Client: The target is the Peptidase S24/S26A/S26B/S26C domain-containing protein from Ketobacter sp.
Target sequence: MNVIERLIGIFKVNGKSMLPILAEGDFVITSRLLSKIRSNDLVVVEHPVYGRLVKRVLEVSNDNRLWLCGNNTSSLTPEKIGWINAEDIKGKVYFSIKK
Starting minibinder sequence: MSEDYRFAYNFLREALDEPLEKEALKEIIKGVELMIKDLEKVRDNPKHAEYVYPEYAKEIMDKFDEEEIKKLIQEEIDIFKEILKKFKEKLASQ

A model of the two together, with the target as the first chain:
């Protein structure tokens, strides 16, 4: 696998925190390389406590950390998730494929 | 989240053979268009890759010169443009 092929990723959605926009079993297609992440983007991150998460960006700090939320009331709160450092970002979601 | 699926291109190629709703096709088309646009930005100025991940950008820049990076990214762009055309044809046929 060459390094460039790792730019585009695919991840399976687990859990219900992104309903109704992403359902458990859906797949998201992501990019890890250069795309400015903005408010309302969806991202895949590796959280040190909660593992791999798919979440919506509420805020991007001046040093490119992310403040994240789910899409419904059953989701982890942004305060429980905490700020996400750049190295923990697995990619920005471009689209999903429903299963 | 460890998956045994292949890279996104292979996944998309297999999806072309599946029945997909018009809304799903439109979402895929828009997403692939945005991805190509971002790949073109990286191709045109590979030093922007340093905004994504420090160790990943360093790995790429340590292993490839700029012309090699541009060529590899262009190959990805061409592949995704081809599959974009196929998804657009699939949407039009429904």
């Amino acid at each position: 696998m060459n390094v460039i092929e790792r730019l585009i990723g695919i991840f399976k959605v687990n859990g219900k925190s992104m309903l109704p926009i992403l359902a458990e079993g859906d797949f998201v297609i992501t990019s890890r390389l250069l795309s400015k992440i903005r408010s309302n983007d969806l991202v895949v991150v590796e959280h040190p406590v909660y593992g791999r998460l798919v979440k919506r960006v509420l805020e991007v700090s001046n040093d490119n950390r992310l403040w994240l939320c789910g899409n419904n009331t059953s989701s982890l709160t942004p305060e429980k998730i905490g700020w996400i450092n750049a190295e923990d970002i697995k990619g920005k979601v471009y689209f999903s494929i429903k299963k | 989240m460890s998956e045994d699926y292949r890279f996104a291109y292979n996944f998309l190629r297999e999806a072309l053979d599946e029945p997909l709703e018009k809304e799903a096709l439109k979402e895929i088309i828009k997403g692939v268009e945005l991805m190509i646009k971002d790949l073109e930005k990286v191709r045109d100025n590979p030093k922007h890759a340093e905004y994504v991940y420090p160790e990943y950008a360093k790995e790429i820049m340590d292993k490839f010169d700029e012309e090699e990076i541009k060529k590899l990214i262009q190959e990805e762009i061409d592949i995704f443009k081809e599959i974009l055309k196929k998804f657009k044809e699939k949407l039009a046929s429904q």
The complexes and the rankings discussed here are all computed, not measured at the bench, so whether any of these designs really binds is unknown.

Client: Round one is E50D + V52P, in the binder's loop between helices 2 and 3. V52 lies against the target's R32, L33 and L34, while E50 has no steady contact. If the binder carried both substitutions, would its binding to the target get stronger?

Consultant: Yes, it is predicted to get stronger, by a plain margin, so D50 and P52 carry forward. P52 now sits against L33, S35 and K36, and D50 just grazes K36. Binder Y53 gives up its contact with E87. Proline's stiffness may suit this loop, but the two changes came together and can't be credited separately.

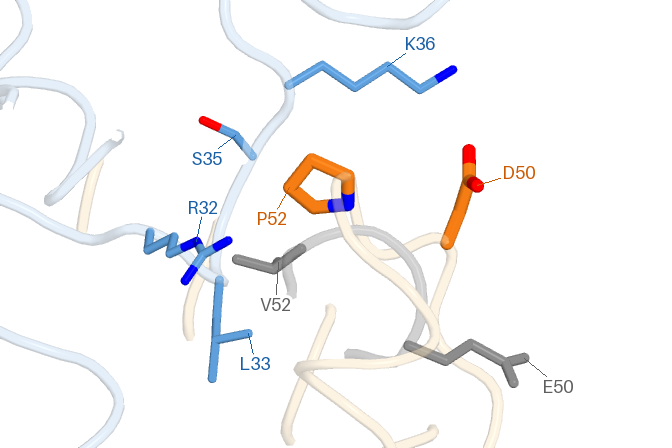
Close-up of E50D + V52P with the target's R32, L33, S35 and K36; old side chains are gray, new ones orange and target residues blue. Dashes in these pictures mark polar contacts in a single prediction; only those that persist from model to model count as bonds in the text.

Client: Next is M35V, in the middle of helix 2. M35 reaches the target's I8, I29, Y94 and F95. I'm curious whether this substitution leaves the target bound more firmly than the best design so far does.

Consultant: No, far less firmly, according to the predictions, and M35 stays. The model can't place the variant with any confidence, so there are no new contacts to read. Valine is shorter than methionine, and it probably fills less of the space among those four residues.

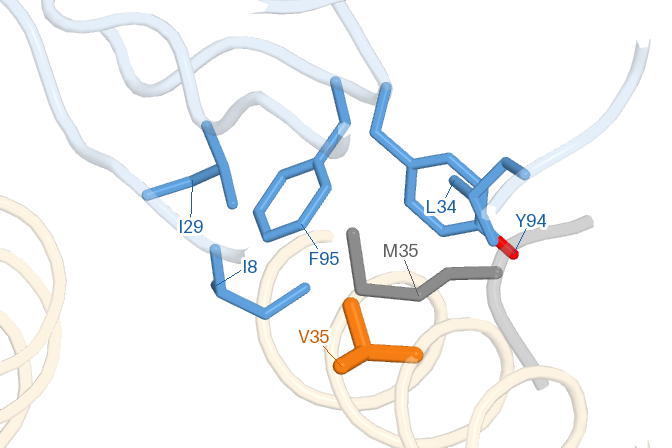
Close-up of M35V with the target's I8, I29, L34, Y94 and F95.

Client: Then G31D, one turn earlier on helix 2. G31 only brushes the target's Y94 and F95. For binding to the target, is the G31D variant an upgrade or a downgrade?

Consultant: A downgrade, and a large one by prediction, so the glycine stays. D31 presses against F95 and the whole binder settles differently: L12 loses F95, L34 loses Y94, and A8 trades I29 for I10. A charged side chain is likely a poor neighbor for a phenylalanine, and glycine takes up almost no room.

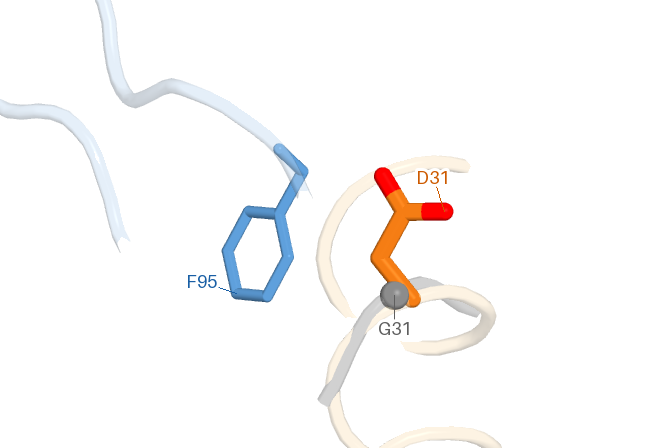
Close-up of G31D with the target's F95.

Client: Now F11G + E27I. F11, on helix 1, sits among the target's I10, F27 and I97. E27, on helix 2, lightly touches F95, S96 and K98. If the binder carried both, would its binding get stronger?

Consultant: No, it is expected to weaken sharply instead, and neither change is kept. No trustworthy arrangement comes out of the model. Glycine has no side chain to offer three greasy residues, which may be the main loss, though this round alone can't clear E27I.

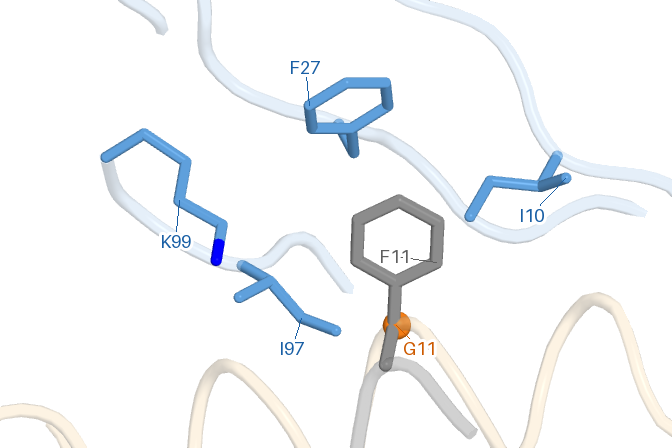
Close-up of F11G with the target's I10, F27, I97 and K99.

Client: The next pair is D4R + Y51V. D4, in the loop before helix 1, grazes the target's E5 and I10, and Y51, in the loop after helix 2, grazes L33. Would this pair hold the target more firmly than the best design so far?

Consultant: Yes, more firmly by prediction, and plainly so; R4 and V51 become part of the best design so far. V51 now rests on K36, while R4 finds no steady partner. Nearby, M35 swaps I8 for S31, L39 gains L33, K41 gains S35, and Y56 loses R32. The contacts hint that V51 matters more, but this round doesn't separate the two.

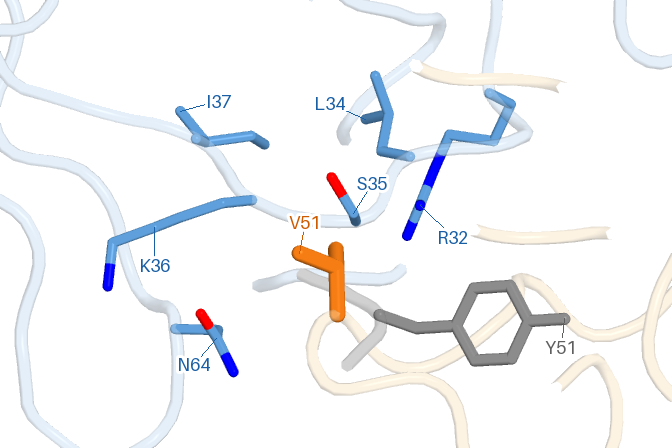
Close-up of Y51V with the target's R32, L34, S35, K36, I37 and N64.

Client: Consider L12A + P19A. L12, on helix 1, lies against the target's F95. P19, in the loop after that helix, has no steady contact. Is the double variant an upgrade or a downgrade?

Consultant: A downgrade, with a large predicted loss, so L12 and P19 remain. The variant has no reliable modelled position. Alanine is much smaller than leucine and probably leaves F95 poorly covered, but P19A could also contribute, perhaps by loosening the loop.

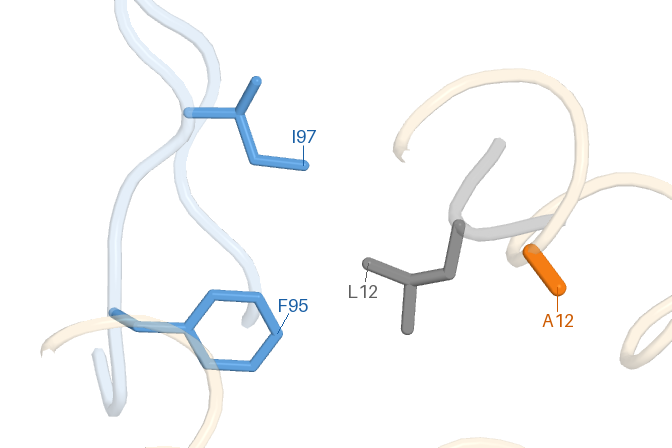
Close-up of L12A with the target's F95 and I97.

Client: Next, L34E + D38S, both on helix 2. L34 packs against the target's Y94. D38 makes a salt bridge with K92 and a hydrogen bond with Y94. Would binding get stronger with both substitutions?

Consultant: No, it is predicted to weaken badly, and the best design so far stands. S38 keeps the hydrogen bond to Y94 but loses the salt bridge, and E34 hardly meets Y94. Farther off, L72 and E75 drop their hydrogen bonds to N2, and A57 leaves L7. Serine carries no charge to pair with K92, a likely part of the cost.

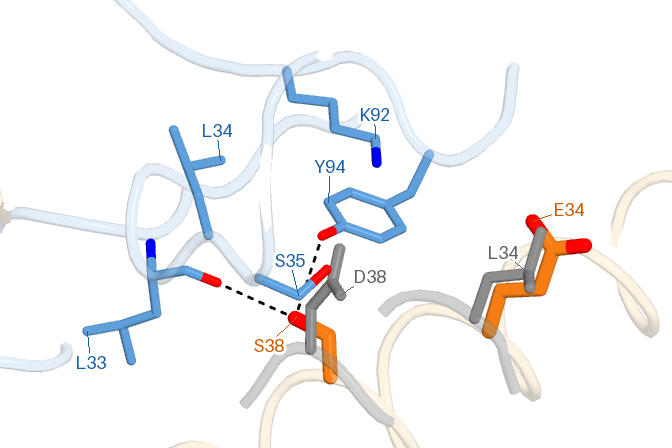
Close-up of L34E + D38S with the target's L33, L34, S35, K92 and Y94.

Client: F11 comes up again, this time as F11Y alone. The phenylalanine still sits among the target's I10, F27 and I97. Does tyrosine leave the target bound more firmly?

Consultant: No, much less firmly, the predictions say, and F11 is retained. Again the model offers no dependable placement. Tyrosine is nearly the same shape plus a hydroxyl, so the likely trouble is a polar group arriving among greasy side chains. Here the loss belongs to this one substitution.

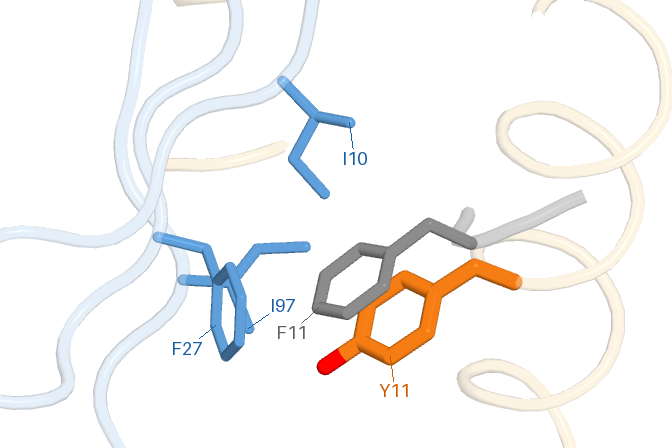
Close-up of F11Y with the target's I10, F27 and I97.

Client: What about L12F + L20F? L12 still covers the target's F95, and L20, in the loop after helix 1, has no steady contact. Upgrade or downgrade?

Consultant: A downgrade, again a large one by prediction, so both leucines stay. The pose can't be trusted, and the contacts therefore explain nothing directly. Phenylalanine is bulkier than leucine and may not fit beside F95, but L20F may share the blame.

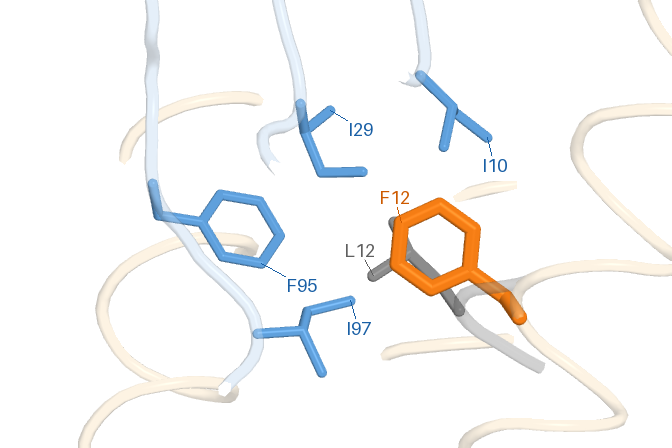
Close-up of L12F with the target's I10, I29, F95 and I97.

Client: Back on helix 2, M35T. In the best design so far, M35 lies against the target's S31 and Y94. If the binder carried threonine there, would its binding get stronger?

Consultant: No, it is expected to become far weaker, and the methionine remains. As with valine, the model can't settle on a pose. Threonine and valine are both shorter than methionine, so lost reach is the reason that fits both results.

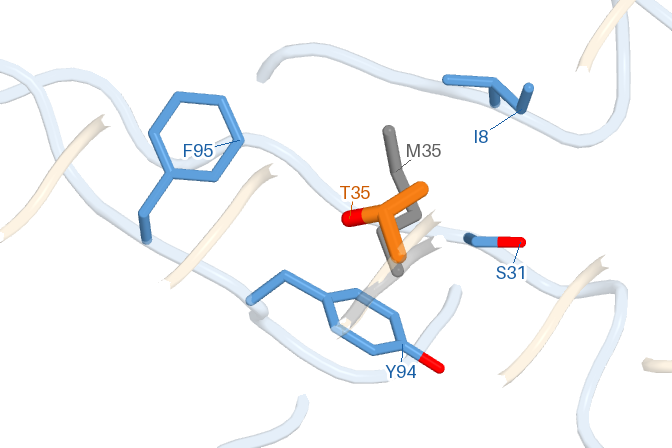
Close-up of M35T with the target's I8, S31, Y94 and F95.

Client: Then F7Y + F11M on helix 1. F7 touches the target's I10, and F11 touches I10, F27 and I97. Would this pair grip the target more firmly?

Consultant: No, far less firmly by prediction; F7 and F11 both stay. M11 actually keeps all three of its partners, while Y7 only skims I10. Elsewhere I28 loses I97, M35 loses S31 and L39 loses L33. Methionine lacks an aromatic ring, which may matter beside F27, but F7Y is just as open to suspicion.

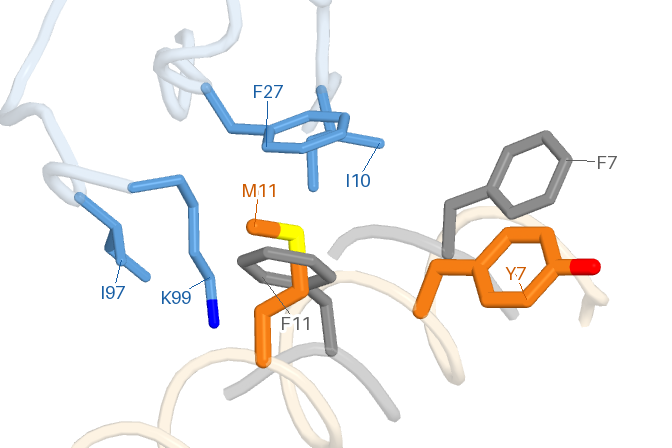
Close-up of F7Y + F11M with the target's I10, F27, I97 and K99.

Client: R4D puts back the aspartate the starting design had. R4 has no steady contact with the target. Is that an upgrade or a downgrade?

Consultant: An upgrade, by a plain predicted margin, and D4 carries forward. It now lies against the target's F11, though that contact doesn't make clear why an acid is preferred. The result does shed light on the earlier pair: D4R was probably a burden there, and Y51V probably brought the gain.

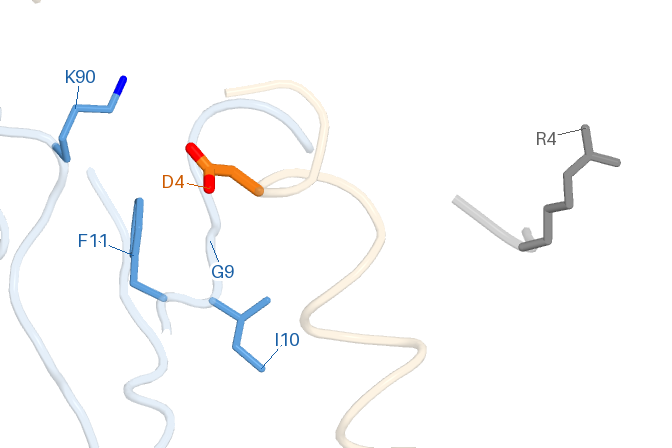
Close-up of R4D with the target's G9, I10, F11 and K90.

Client: Now Y5F + E75Y. Y5, in the loop before helix 1, packs against the target's E5 and R6, and E75, on helix 4, hydrogen-bonds to N2. Would binding get stronger?

Consultant: No, it is predicted to weaken greatly, and neither substitution is kept. F5 stays on E5, with a backbone hydrogen bond, and swaps R6 for I8. Y75 finds no steady partner. The binder also shifts, and M35, L39 and V42 lose contacts with S31 and L33. Losing the polar link to N2 may hurt, but the pair can't be split.

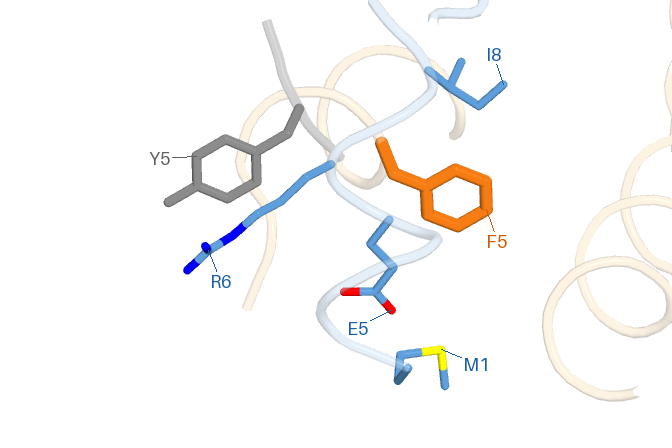
Close-up of Y5F with the target's M1, E5, R6 and I8.

Client: D38F + I73H is next. D38 holds the target's K92 by a salt bridge and Y94 by a hydrogen bond. I73, on helix 4, packs against I4. Does the pair bind more firmly than the best design so far?

Consultant: No, much less firmly in the predictions, so D38 and I73 stay. There is no believable pose to inspect. Phenylalanine can't supply the negative charge that K92 had, and histidine is more polar than the isoleucine that met I4. Either could be responsible.

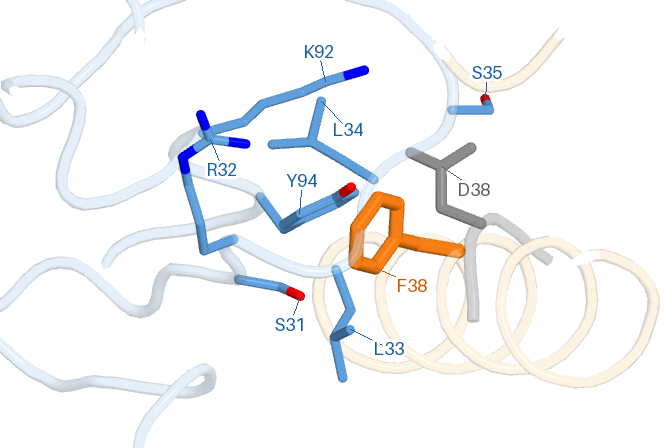
Close-up of D38F with the target's S31, R32, L33, L34, S35, K92 and Y94.

Client: K41L, toward the end of helix 2, is a single change. K41 rests on the target's S35. Upgrade or downgrade?

Consultant: Neither; it is predicted to be a sideways move, and K41 stays in the best design so far. L41 meets S35 only lightly. Little seems to depend on this contact, so the position looks undemanding.

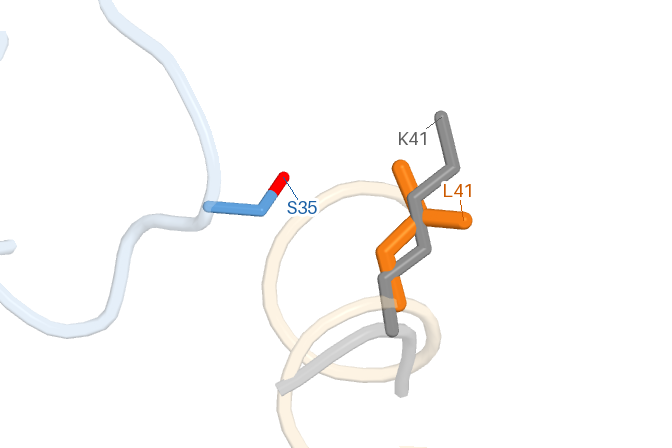
Close-up of K41L with the target's S35.

Client: E27W + V32M adds bulk on helix 2. E27 just grazes the target's F95, and V32 packs against it. Would binding get stronger?

Consultant: No, it is expected to stay about the same, and the substitutions aren't adopted. W27 covers F95 and S96, and M32 keeps F95. F11 also gains I29 and K99, and A8 gains I10, while P54 loses E87. Extra contact brings no predicted benefit here, and the contacts don't say why.

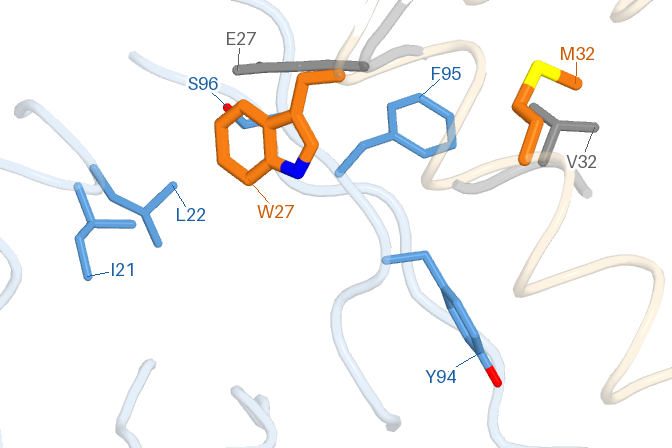
Close-up of E27W + V32M with the target's I21, L22, Y94, F95 and S96.

Client: D38S returns, now with P54Y. D38 still pairs with the target's K92 and Y94, and P54, in the loop before helix 3, packs against R32 and E87. Is the target held more firmly?

Consultant: No, far less firmly by prediction, and both original residues remain. S38 again keeps Y94 but not the salt bridge to K92, and Y54 merely skims L33. I28 loses F95, M35 loses S31 and L39 loses L33. The missing charge is a likely factor, alongside P54's lost contacts.

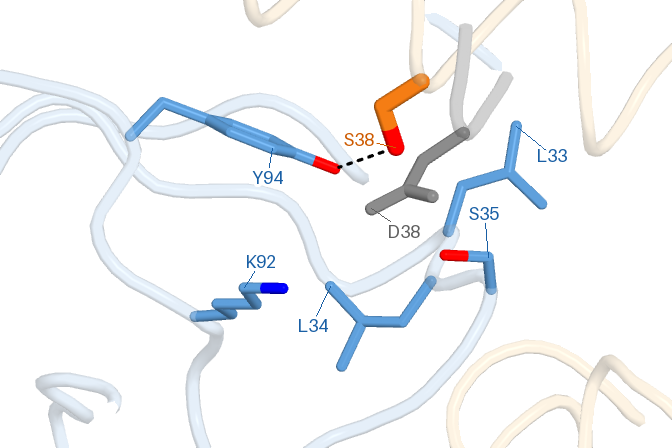
Close-up of D38S with the target's L33, L34, S35, K92 and Y94.

Client: Next, L39I + A57G. L39, on helix 2, lies against the target's I8 and L33, and A57, on helix 3, against L7. Upgrade or downgrade?

Consultant: A downgrade, plain rather than drastic in the predictions, so L39 and A57 stay. The binder shifts: I39 moves to I4, and G57 barely reaches V3. D38 loses its salt bridge with K92, and V42 loses L33. Glycine gives up alanine's small greasy contact and may loosen the helix, but L39I could weigh as much.

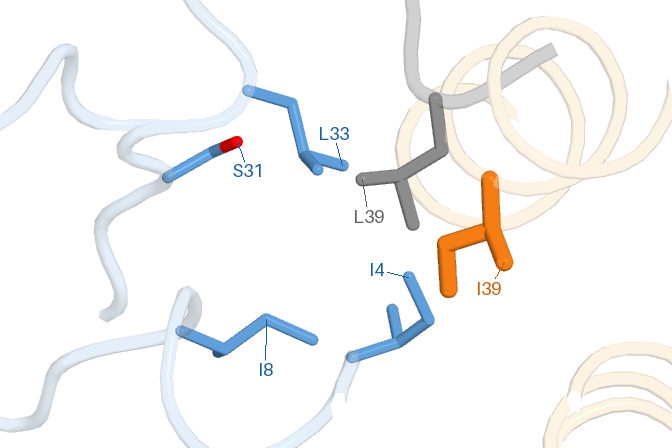
Close-up of L39I with the target's I4, I8, S31 and L33.

Client: And D38L + I60S? D38 has the same partners, the target's K92 and Y94, and I60, on helix 3, packs against V3. Would binding get stronger?

Consultant: No, it is predicted to weaken severely, and neither change is carried forward. The model finds no pose it can stand behind. Leucine has no charge for K92, and serine is smaller and more polar than the isoleucine facing V3. Both are plausible causes.

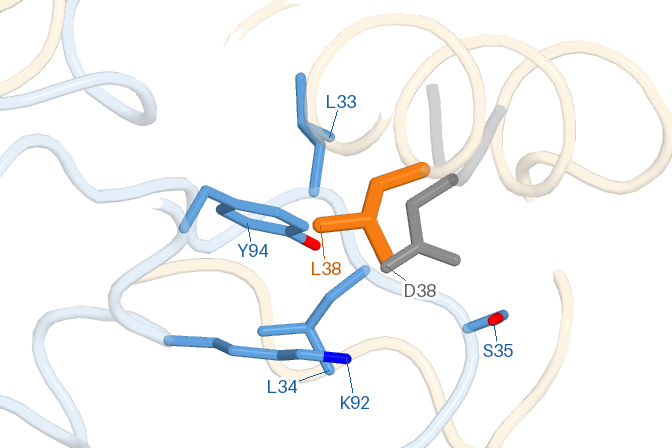
Close-up of D38L with the target's L33, L34, S35, K92 and Y94.

Client: Which design comes out on top overall?

Consultant: The one reached with R4D, predicted to be far better than the start. It differs from the starting design only by E50D, Y51V and V52P, since position 4 is back to aspartate. Its sequence: MSEDYRFAYNFLREALDEPLEKEALKEIIKGVELMIKDLEKVRDNPKHADVPYPEYAKEIMDKFDEEEIKKLIQEEIDIFKEILKKFKEKLASQ

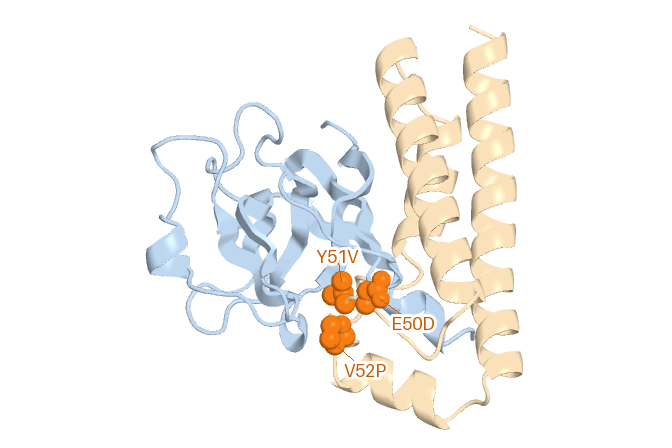
The whole final complex, target pale blue and binder pale orange, with the side chains that differ from the start as orange spheres.

Client: So what does this target want from a binder?

Consultant: The predictions favor a greasy core with one well-placed charge. At position 11, facing the target's I10, F27 and I97, they favor phenylalanine: tyrosine fails alone, and glycine and methionine fail in pairs. At 35, near S31 and Y94, they favor methionine's length over the shorter valine and threonine, each tested alone. Leucine at 12 suits F95 better than alanine or phenylalanine did, though both came with a second change.

Position 38 favors an acid, to pair with K92 while also meeting Y94. Serine, phenylalanine and leucine all accompany large predicted losses, but always with a partner substitution, so the case is strong rather than proven. Position 31 favors glycine, and an acid there is best avoided.

The loop at 50 to 52 is where the lasting gains arise. Aspartate, valine and proline work there together, with V51 and P52 meeting the target around K36 and N64. At position 4, aspartate is preferred to arginine. Position 41 tolerates lysine or leucine, and E27W + V32M is tolerated as a pair, so added bulk there earns nothing. What to avoid, then, is trimming or adding polar groups in the greasy core, and giving up the charge that faces K92.